Engineer: An arginine in a loop stands out on this target, the DUF7079 domain-containing protein from Acinetobacter, because so much of the binder's third loop gathers around it. The binder is a nanobody, and both chains are numbered straight through from their first residue.
Target: METNMNIEDLWFSLSDLFVDNEIDCKLIADQILDYDAETIEFHLFYNVAPVCSLNLEQMIPTIWAGFSKDELIKDIQVRGISSRNQITWKKKLAAKLYKFKYRKDWELLKSFLKDK
Starting binder: QVQLVESGGGLVRPGGSLRLSCAASGSDISRYSMGWYRQAPGKQRELVARIYSSGSTFYADSVKGRFTISRDNAKNAVYLQMNSLKPEDTAVYYCNALDLSKLFYEYWGQGTQVTVSS

In silico complex, binder last:
Amino acid sequence: METNMNIEDLWFSLSDLFVDNEIDCKLIADQILDYDAETIEFHLFYNVAPVCSLNLEQMIPTIWAGFSKDELIKDIQVRGISSRNQITWKKKLAAKLYKFKYRKDWELLKSFLKDK
Amino acid sequence: QVQLVESGGGLVRPGGSLRLSCAASGSDISRYSMGWYRQAPGKQRELVARIYSSGSTFYADSVKGRFTISRDNAKNAVYLQMNSLKPEDTAVYYCNALDLSKLFYEYWGQGTQVTVSS
């Protein structure tokens, strides 16, 4: 059984939490089973949410078909990939705000990770 | 610990070329994602190019077709070939190493100045 070990694939799977349509947390969880919850949480709130949440928070949100993988990866790299040993206090604060804002989606996603 | 030292910066006329080098020590870079960033005075540091351990590359739109990132794992070095240089390419250029393991740590060099001016 092949697994999704590529970090860019992890970022892409997590981006599906930020669509205008119904979110399928079970499907997302099935795509990221190779990662532990701590790793998923780090990338979700430090690398994915800052890019994807900005698009949803704009006054004219037109992203309703999801994210293309190439554009997501470009946006993360352009914004700046967050690394564990270079986390500023501003990034920590932003991550806390995203964790609060998306807490229900995150708790639901985690519930499917625990079932394995 | 990986330590990164950039070289090859300097003054060049518009349309000219430079090749930046990044020498790494303290660790084997073959499994790292390597990148070049730049920062002009008063501006935020921005990604210029990245090369993964697989050889896959990424380029900022502003440098596509003009810059080429490459790596030589045997020499523990990364390069940025910069062609068709423009005044807006003037910046301090930094080498970056990112460990894509669970640690997800990154390391920076001290930077090398590139100035494109007539």
Which arginine is it, and what surrounds it?

Analyst: It is the target's R84, in the loop running from I81 to Q86. In the starting model, the backbones of binder residues K102, L103 and F104, all in CDR3, hydrogen-bond with R84, and Y105 rests against R84 and N85. F104 also reaches the target's I7, H43, I81 and S82, while E106 hydrogen-bonds to S83. From CDR2, Y52 hydrogen-bonds to E8 and Q77, and F58 lies against K74 and Q77. Charge pairs join the binder's D61 to K74 and its K102 to D36. The structures are computed, not measured, and every effect on binding comes from a model's scoring of the predicted interface. Whether any of these designs really binds is unknown.

Engineer: Take the starting binder as the template. Do the mutations F to S at position 104 and Y to D at position 105 compromise recognition of the target?

Analyst: Yes, recognition is predicted to be badly compromised, so the template stays. F104 fills a greasy area around the target's I7, H43 and I81, and Y105 sits beside R84 and N85. The model finds no reliable placement for S104 or D105. Serine is small and polar, so it probably makes a poor substitute for F104 there, though the two mutations aren't separated.

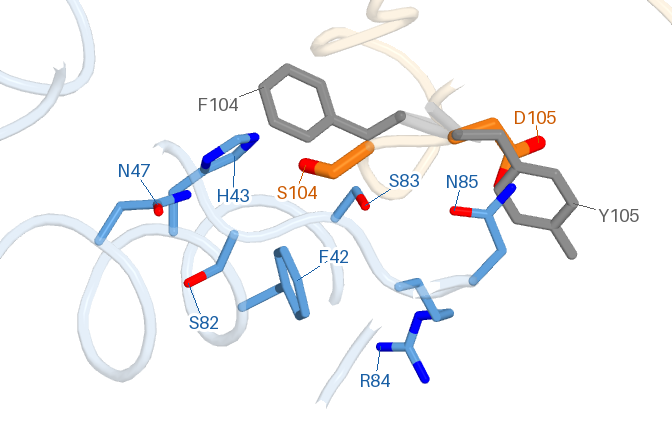
The mutations F to S at position 104 and Y to D at position 105, with the old side chains gray, the new ones orange and target residues including F42, H43, R84 and N85 blue. These views use one predicted model apiece and draw its polar contacts as dashes; the discussion ignores those that don't recur across predictions.

Engineer: Is the candidate with Y to L at position 105 and E to H at position 106 worse at binding than the template?

Analyst: Yes, it is predicted to be far worse, and the template is unchanged. Y105 contacts the target's R84 and N85. E106 hydrogen-bonds to S83, touches Q86 and makes a backbone hydrogen bond to N85. The new side chains have no dependable modelled position, so their contacts can't be compared. Leucine lacks tyrosine's aromatic ring, which may matter beside R84, but H106 could equally be responsible.

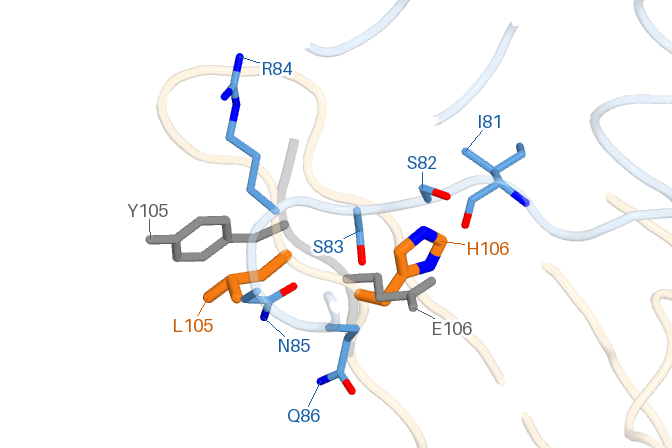
The mutations Y to L at position 105 and E to H at position 106, laid onto the earlier design's pose, near the target's S83, R84, N85 and Q86.

Engineer: Gain, loss or no change from F to L at position 58 in CDR2 together with L to D at position 103 in CDR3?

Analyst: A large predicted loss; the template stands. F58 lies against the target's K74 and Q77, whereas L103 contributes a backbone hydrogen bond to R84. The candidate's pose is too uncertain to show what replaces either. Leucine is still greasy but not aromatic, so losing the ring at position 58 may contribute. Nothing here shows how much of the loss belongs to D103.

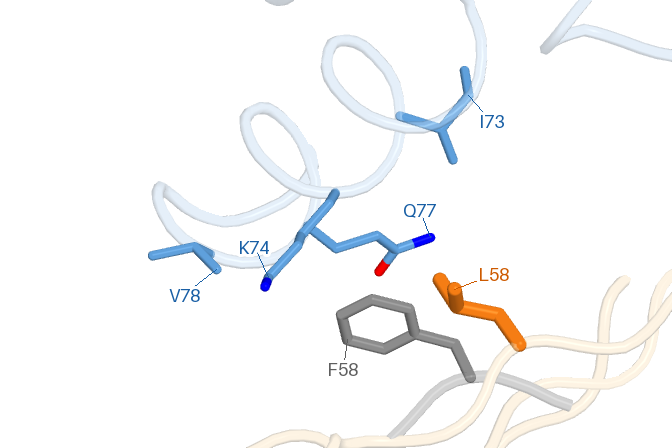
The mutation F to L at position 58, with the target's I73, K74, Q77 and V78.

Engineer: My supervisor wants this one checked: with R to N at position 50 and K to W at position 102, is the candidate a better binder than the template?

Analyst: No, it is predicted to be a poorer binder, and it is set aside. R50, in CDR2, has only slight contact with the target's Q77 and I81, and N50 keeps just a trace of Q77. K102 gives up its charge pair with D36. W102 instead touches and hydrogen-bonds to E2, while its backbone still bonds to R84. Tryptophan carries no positive charge to pair with D36, which is a possible cost.

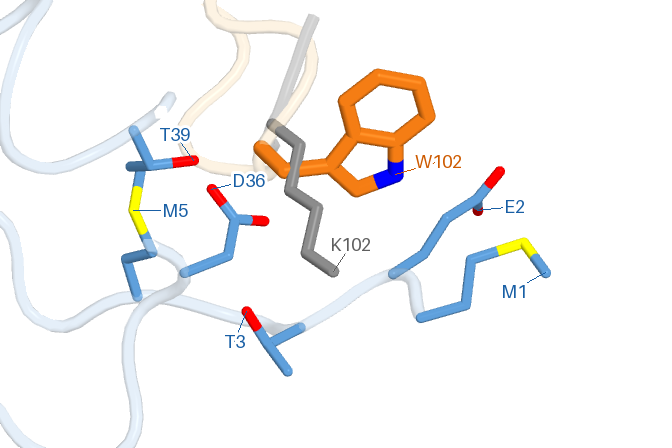
The mutation K to W at position 102, with the target's E2, D36 and T39 among the residues drawn.

Engineer: Do E to T at position 106 and Y to F at position 107, both in CDR3, compromise recognition?

Analyst: Yes, recognition is predicted to be compromised, so the template holds. T106 still touches the target's S83 and Q86 and keeps the backbone hydrogen bond to N85, but E106's hydrogen bond to S83 disappears. Position 107 grazes N85 before and after. Threonine is shorter than glutamate and uncharged, so the lost bond to S83 is the likelier explanation, though F107 came along with it.

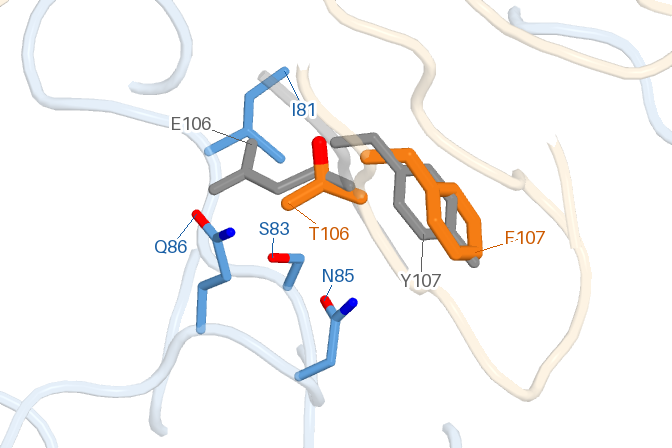
The mutations E to T at position 106 and Y to F at position 107, with the target's I81, S83, N85 and Q86.

Engineer: Is the candidate with L to R at position 103 and Y to L at position 105 worse than the template?

Analyst: Yes, far worse by prediction, and the template remains. L103 bonds to the target's R84 through its backbone, and Y105 touches R84 and N85. The model can't place R103 or L105 with any assurance. L105 again removes an aromatic ring next to R84, which may hurt. The contacts don't reveal what R103 adds to the damage.

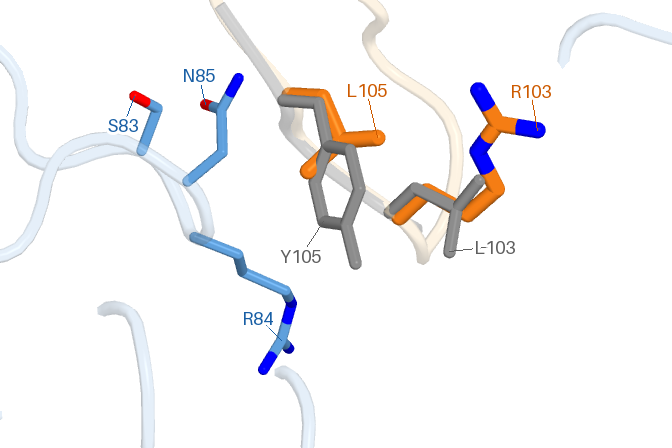
The mutations L to R at position 103 and Y to L at position 105, with the target's S83, R84 and N85.

Engineer: Gain, loss or no change from L to N at position 103 with F to V at position 104?

Analyst: A predicted gain, so N103 and V104 both enter the template. N103 keeps the backbone hydrogen bond to the target's R84, and V104 keeps its own backbone pairing there. V104's side chain now meets F42 and H43 instead of I7, H43, I81 and S82. Elsewhere, R50 comes to rest on I81 and Y52 on I7 and W11. In exchange, Y52's bond to E8 and the pairs D61 with K74 and K102 with D36 are lost. Valine is smaller than phenylalanine but still greasy, which may let the binder settle this way. N103's share is unresolved.

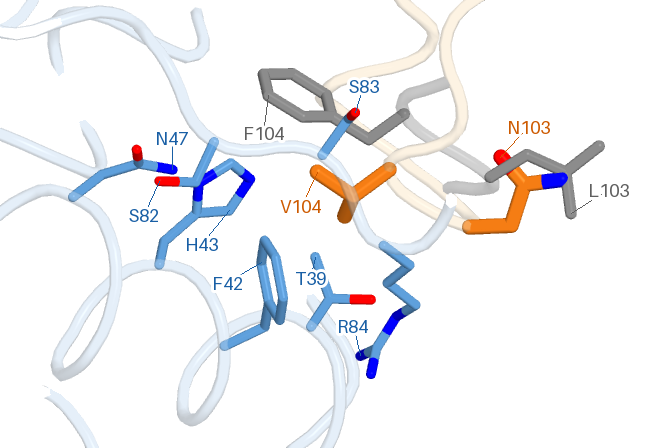
The mutations L to N at position 103 and F to V at position 104, with T39, F42, H43 and R84 among the target residues drawn.

Engineer: On the new template, is the candidate with Y to D at position 52 and L to S at position 100 the better binder?

Analyst: No, it is predicted to be a much poorer one, and neither mutation is kept. Y52 touches the target's I7, E8 and W11 and hydrogen-bonds to Q77; D52 bonds to N6 instead. L100, in CDR3, touches I7, W11 and H43. S100 keeps I7 and the backbone bond to H43 but loses the rest. R50's bond to Q77 and S54's contacts with N6 and E8 go too. D52 also puts a negative charge near E8, and that repulsion probably hurts, alongside whatever S100 costs.

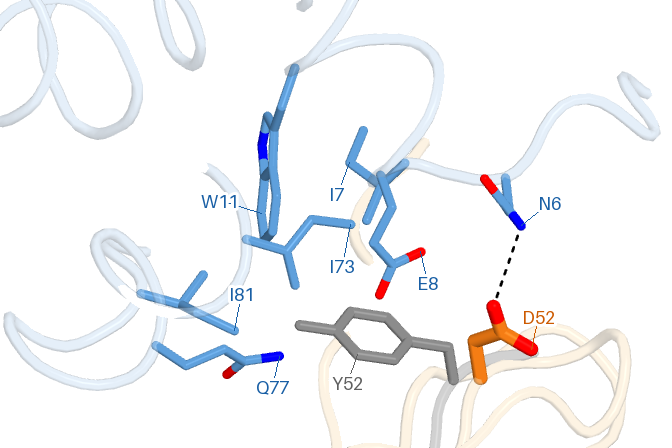
The mutation Y to D at position 52, with N6, I7, E8, W11 and Q77 among the target residues drawn.

Engineer: Do S to I at position 54 and V to A at position 104 compromise recognition?

Analyst: Yes, severely, according to the prediction; the template keeps S54 and V104. S54, in CDR2, touches the target's N6 and hydrogen-bonds to E8. V104 touches F42 and H43 and pairs with R84 through its backbone. The candidate yields no trustworthy arrangement of either new residue. Isoleucine's side chain can't hydrogen-bond to E8, a plausible cost, but A104 is changed at the same time.

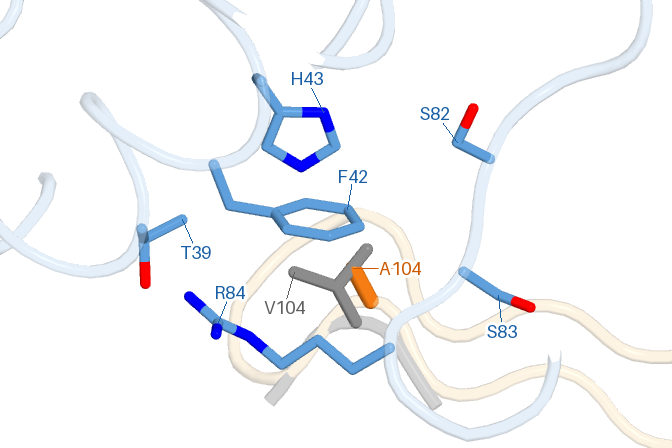
The mutation V to A at position 104, with T39, F42, H43 and R84 among the target residues drawn.

Engineer: Is the candidate with F to L at position 58 and V to F at position 104 worse than the template?

Analyst: Yes, much worse by prediction, so V104 and F58 stay. L58 still touches the target's Q77. F104 regains I7, I81 and S82, keeps H43, and adds S83 and R84, with the backbone pairing intact. The whole binder shifts, however. The charge pairs D61 with K74 and K102 with D36 return, as does K102's backbone bond to R84, while Y52 leaves I7 and W11 and R50 leaves I81. Phenylalanine's extra bulk may favor this other placement. More contacts at one residue don't bring a better prediction here.

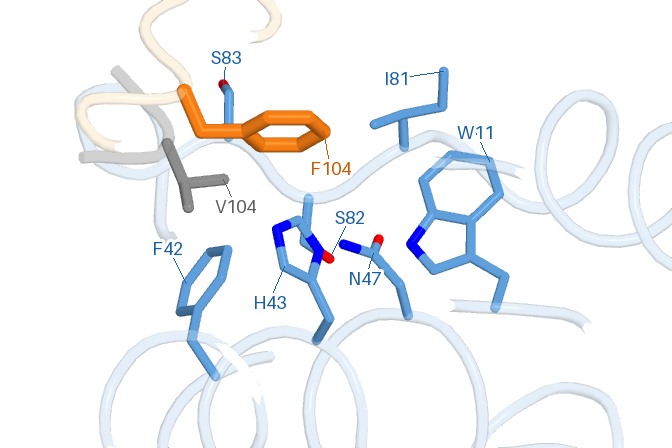
The mutation V to F at position 104, with W11, F42, H43 and I81 among the target residues drawn.

Engineer: Gain, loss or no change from L to P at position 98 and V to P at position 104?

Analyst: A large predicted loss, leaving the template as it was. L98, at the start of CDR3's contacts, rests on the target's I81, and V104 contacts F42 and H43 while pairing with R84's backbone. No well-defined pose emerges for the prolines. Proline is unusually rigid, so it may suit position 104's backbone pairing poorly. The two changes can't be told apart.

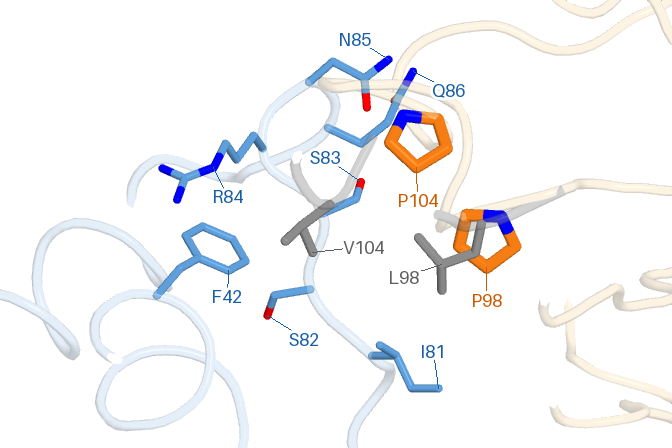
The mutations L to P at position 98 and V to P at position 104, laid onto the earlier design's pose, with F42, I81 and R84 among the target residues drawn.

Engineer: For the same supervisor's list: does F to Q at position 58 with K to L at position 102 give a better binder than the template?

Analyst: No, a far poorer one is predicted, and both residues revert. F58 touches the target's Q77. K102 now makes a backbone hydrogen bond to T39, with no charge pair to D36. The model leaves the positions of Q58 and L102 unsettled. Glutamine is polar and has no aromatic ring, so it may not replace F58 well. L102's part remains unknown.

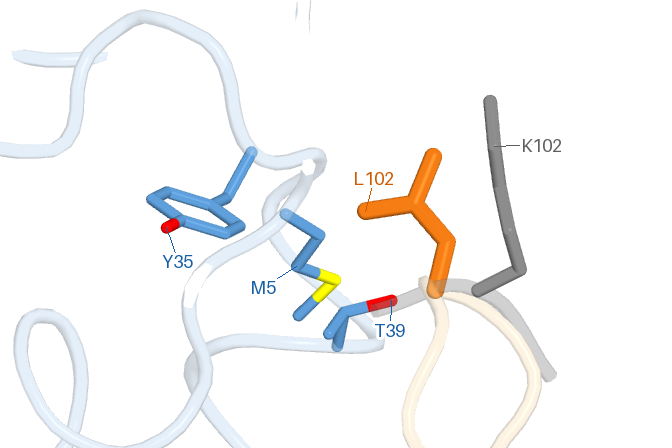
The mutation K to L at position 102, with the target's M5, Y35 and T39.

Engineer: Do S to I at position 101 and N to T at position 103 compromise recognition?

Analyst: No, recognition is predicted to improve, and I101 and T103 join V104 in the template. S101, in CDR3, merely grazes the target's Y35 and T39, while I101 settles against M5 and Y35. T103 preserves the backbone hydrogen bond to R84. L100 also gains I81, though S54 loses its contact with N6. Isoleucine's larger, greasy side chain plausibly suits M5 and Y35 better than serine does, but T103 may share in the gain.

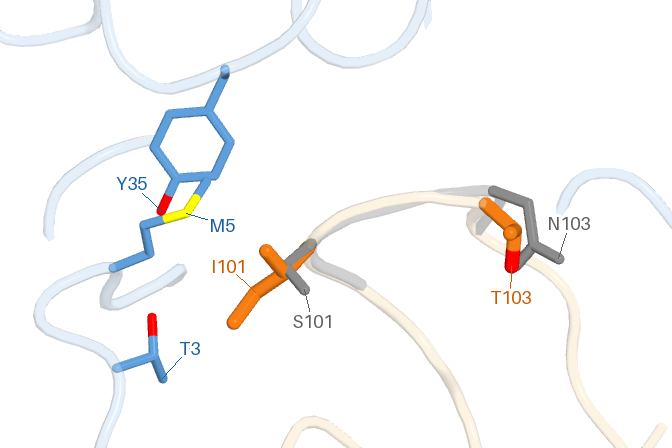
The mutations S to I at position 101 and N to T at position 103, with the target's T3, M5 and Y35.

Engineer: Against this template, is the candidate with L to M at position 100 and T to W at position 103 worse?

Analyst: Yes, far worse by prediction; L100 and T103 are retained. M100 still touches the target's I7, W11 and I81 and keeps its backbone bond to H43, but loses side-chain contact with H43. W103 keeps the backbone bond to R84. S54's bond to E8 and V104's contact with H43 vanish, while I101 gains a backbone bond to T39. These modest changes don't fully explain so large a drop.

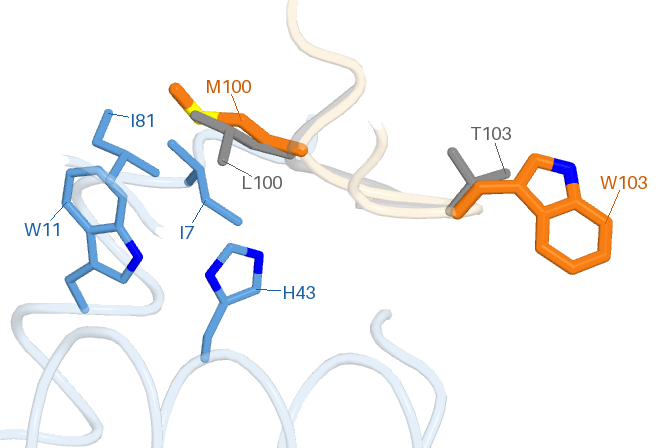
The mutations L to M at position 100 and T to W at position 103, with the target's I7, W11, H43 and I81.

Engineer: Gain, loss or no change from L to I at position 100 and E to N at position 106?

Analyst: A large predicted loss, and the template stays put. I100 keeps the target's I7, W11 and I81 and the backbone bond to H43, but not the side-chain contact there. N106 still bonds to S83 and N85 yet no longer reaches Q86, probably because asparagine is shorter than glutamate. Y52 leaves W11, V104 leaves H43, and S54 loses E8. New bonds from D61 to K74, I101's backbone to T39 and W108 to Q86 don't rescue the prediction.

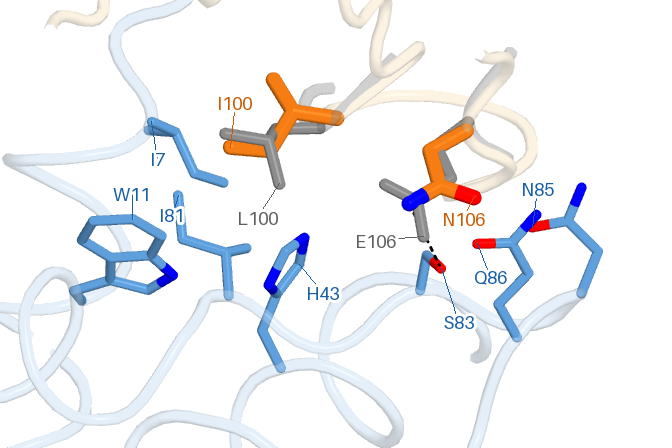
The mutations L to I at position 100 and E to N at position 106, with W11, H43, S83 and Q86 among the target residues drawn.

Engineer: Is the candidate with Y to W at position 52 and I to R at position 101 a better binder than the template?

Analyst: No, it is predicted to be a much poorer one, so Y52 and I101 remain. Y52 touches the target's I7, E8 and W11 and hydrogen-bonds to Q77; I101 sits against M5 and Y35. Neither replacement can be placed confidently. Arginine brings a charge where I101 makes greasy contact, a likely drawback. Whether W52 hurts by itself is unclear.

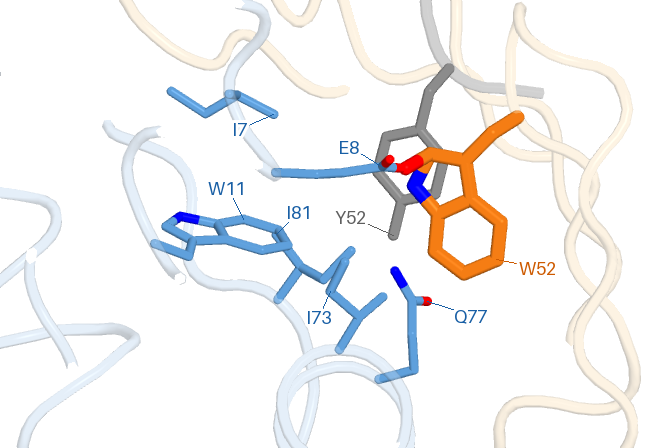
The mutation Y to W at position 52, with I7, E8, W11 and Q77 among the target residues drawn.

Engineer: Do R to V at position 50 and I to Y at position 101 compromise recognition?

Analyst: Yes, heavily, on the model's reckoning, and the template is kept. R50 hydrogen-bonds to the target's Q77 and rests on I81, while V50 has only a faint contact with Q77. Y101 loses Y35 and just brushes M5, and L100 loses I81. Valine's side chain can't hydrogen-bond, so the lost link to Q77 may matter, together with the weaker contact at position 101.

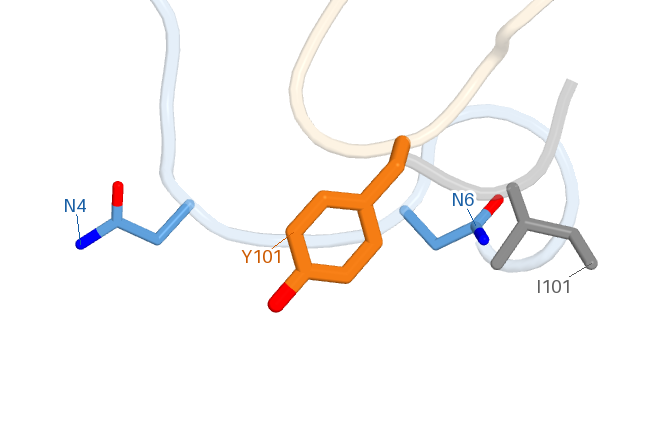
The mutation I to Y at position 101, with the old binder laid onto the new pose and the target's N4 and N6 drawn.

Engineer: Is the candidate with I to S at position 101 and V to F at position 104 worse than the template?

Analyst: Yes, far worse by prediction, so I101 and V104 stay. S101 has no lasting contact with the target, whereas I101 touches M5 and Y35. F104 keeps F42, H43 and the backbone pairing with R84, and adds I7, I81, S82 and S83. The binder shifts again: Y52 regains E8 but leaves I7 and W11, R50 leaves I81, and the charge pairs with K74 and D36 return. Serine's small, polar side chain probably gives up useful greasy contact, but F104 changes too.

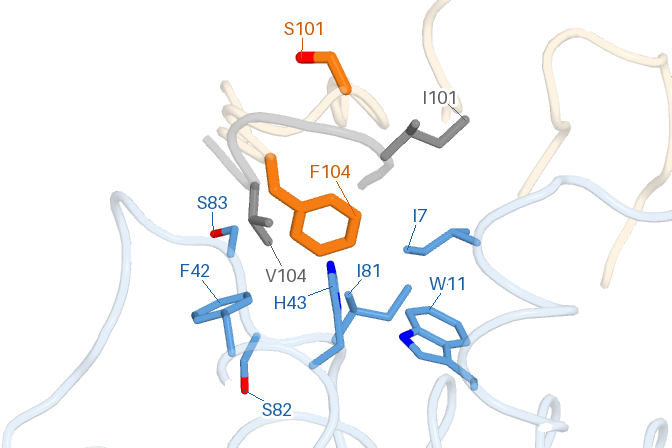
The mutations V to F at position 104 and I to S at position 101, with I7, W11, F42 and H43 among the target residues drawn.

Engineer: Which design is best overall, and how does it differ from the start?

Analyst: The best is the template carrying I101, T103 and V104 in place of S101, L103 and F104. It is predicted to be far better than the starting binder, with a confidently modelled interface.
Final binder: QVQLVESGGGLVRPGGSLRLSCAASGSDISRYSMGWYRQAPGKQRELVARIYSSGSTFYADSVKGRFTISRDNAKNAVYLQMNSLKPEDTAVYYCNALDLIKTVYEYWGQGTQVTVSS

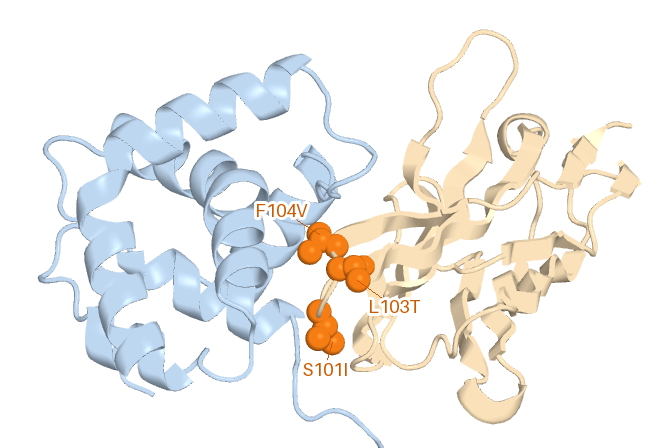
The whole final complex, with the target pale blue, the binder pale orange and the side chains that differ from the start shown as orange spheres.

Engineer: What does this target want from a binder?

Analyst: The predictions favor greasy CDR3 side chains of the right size. L100 meets the target's I7, W11, H43 and I81; serine, methionine and isoleucine there all sit in losing candidates. At position 101, isoleucine against M5 and Y35 is favored over serine, arginine and tyrosine. At 104, valine near F42 and H43 is favored, while phenylalanine, alanine, serine and proline fare worse in their combinations.

CDR2 needs a mix. Y52 combines contact with I7 and W11 and a hydrogen bond to Q77, so a negative charge near E8 is best avoided. R50 and S54 offer polar links to Q77 and E8, and F58 supplies an aromatic side chain by K74 and Q77.

Along the loop around R84, the predictions favor keeping Y105 and E106, the latter for S83, Q86 and N85. Position 103 works through its backbone: asparagine and threonine appear in improved designs, while aspartate, arginine and tryptophan appear in poor ones. K102 is also worth keeping, although its pairing with D36 isn't essential to the best prediction.

Every candidate changes two residues, so these are preferences for combinations, not proven effects of single mutations. Adding contacts or charge pairs is no safe goal in itself: the shifted poses with F104 have both and still rank far lower.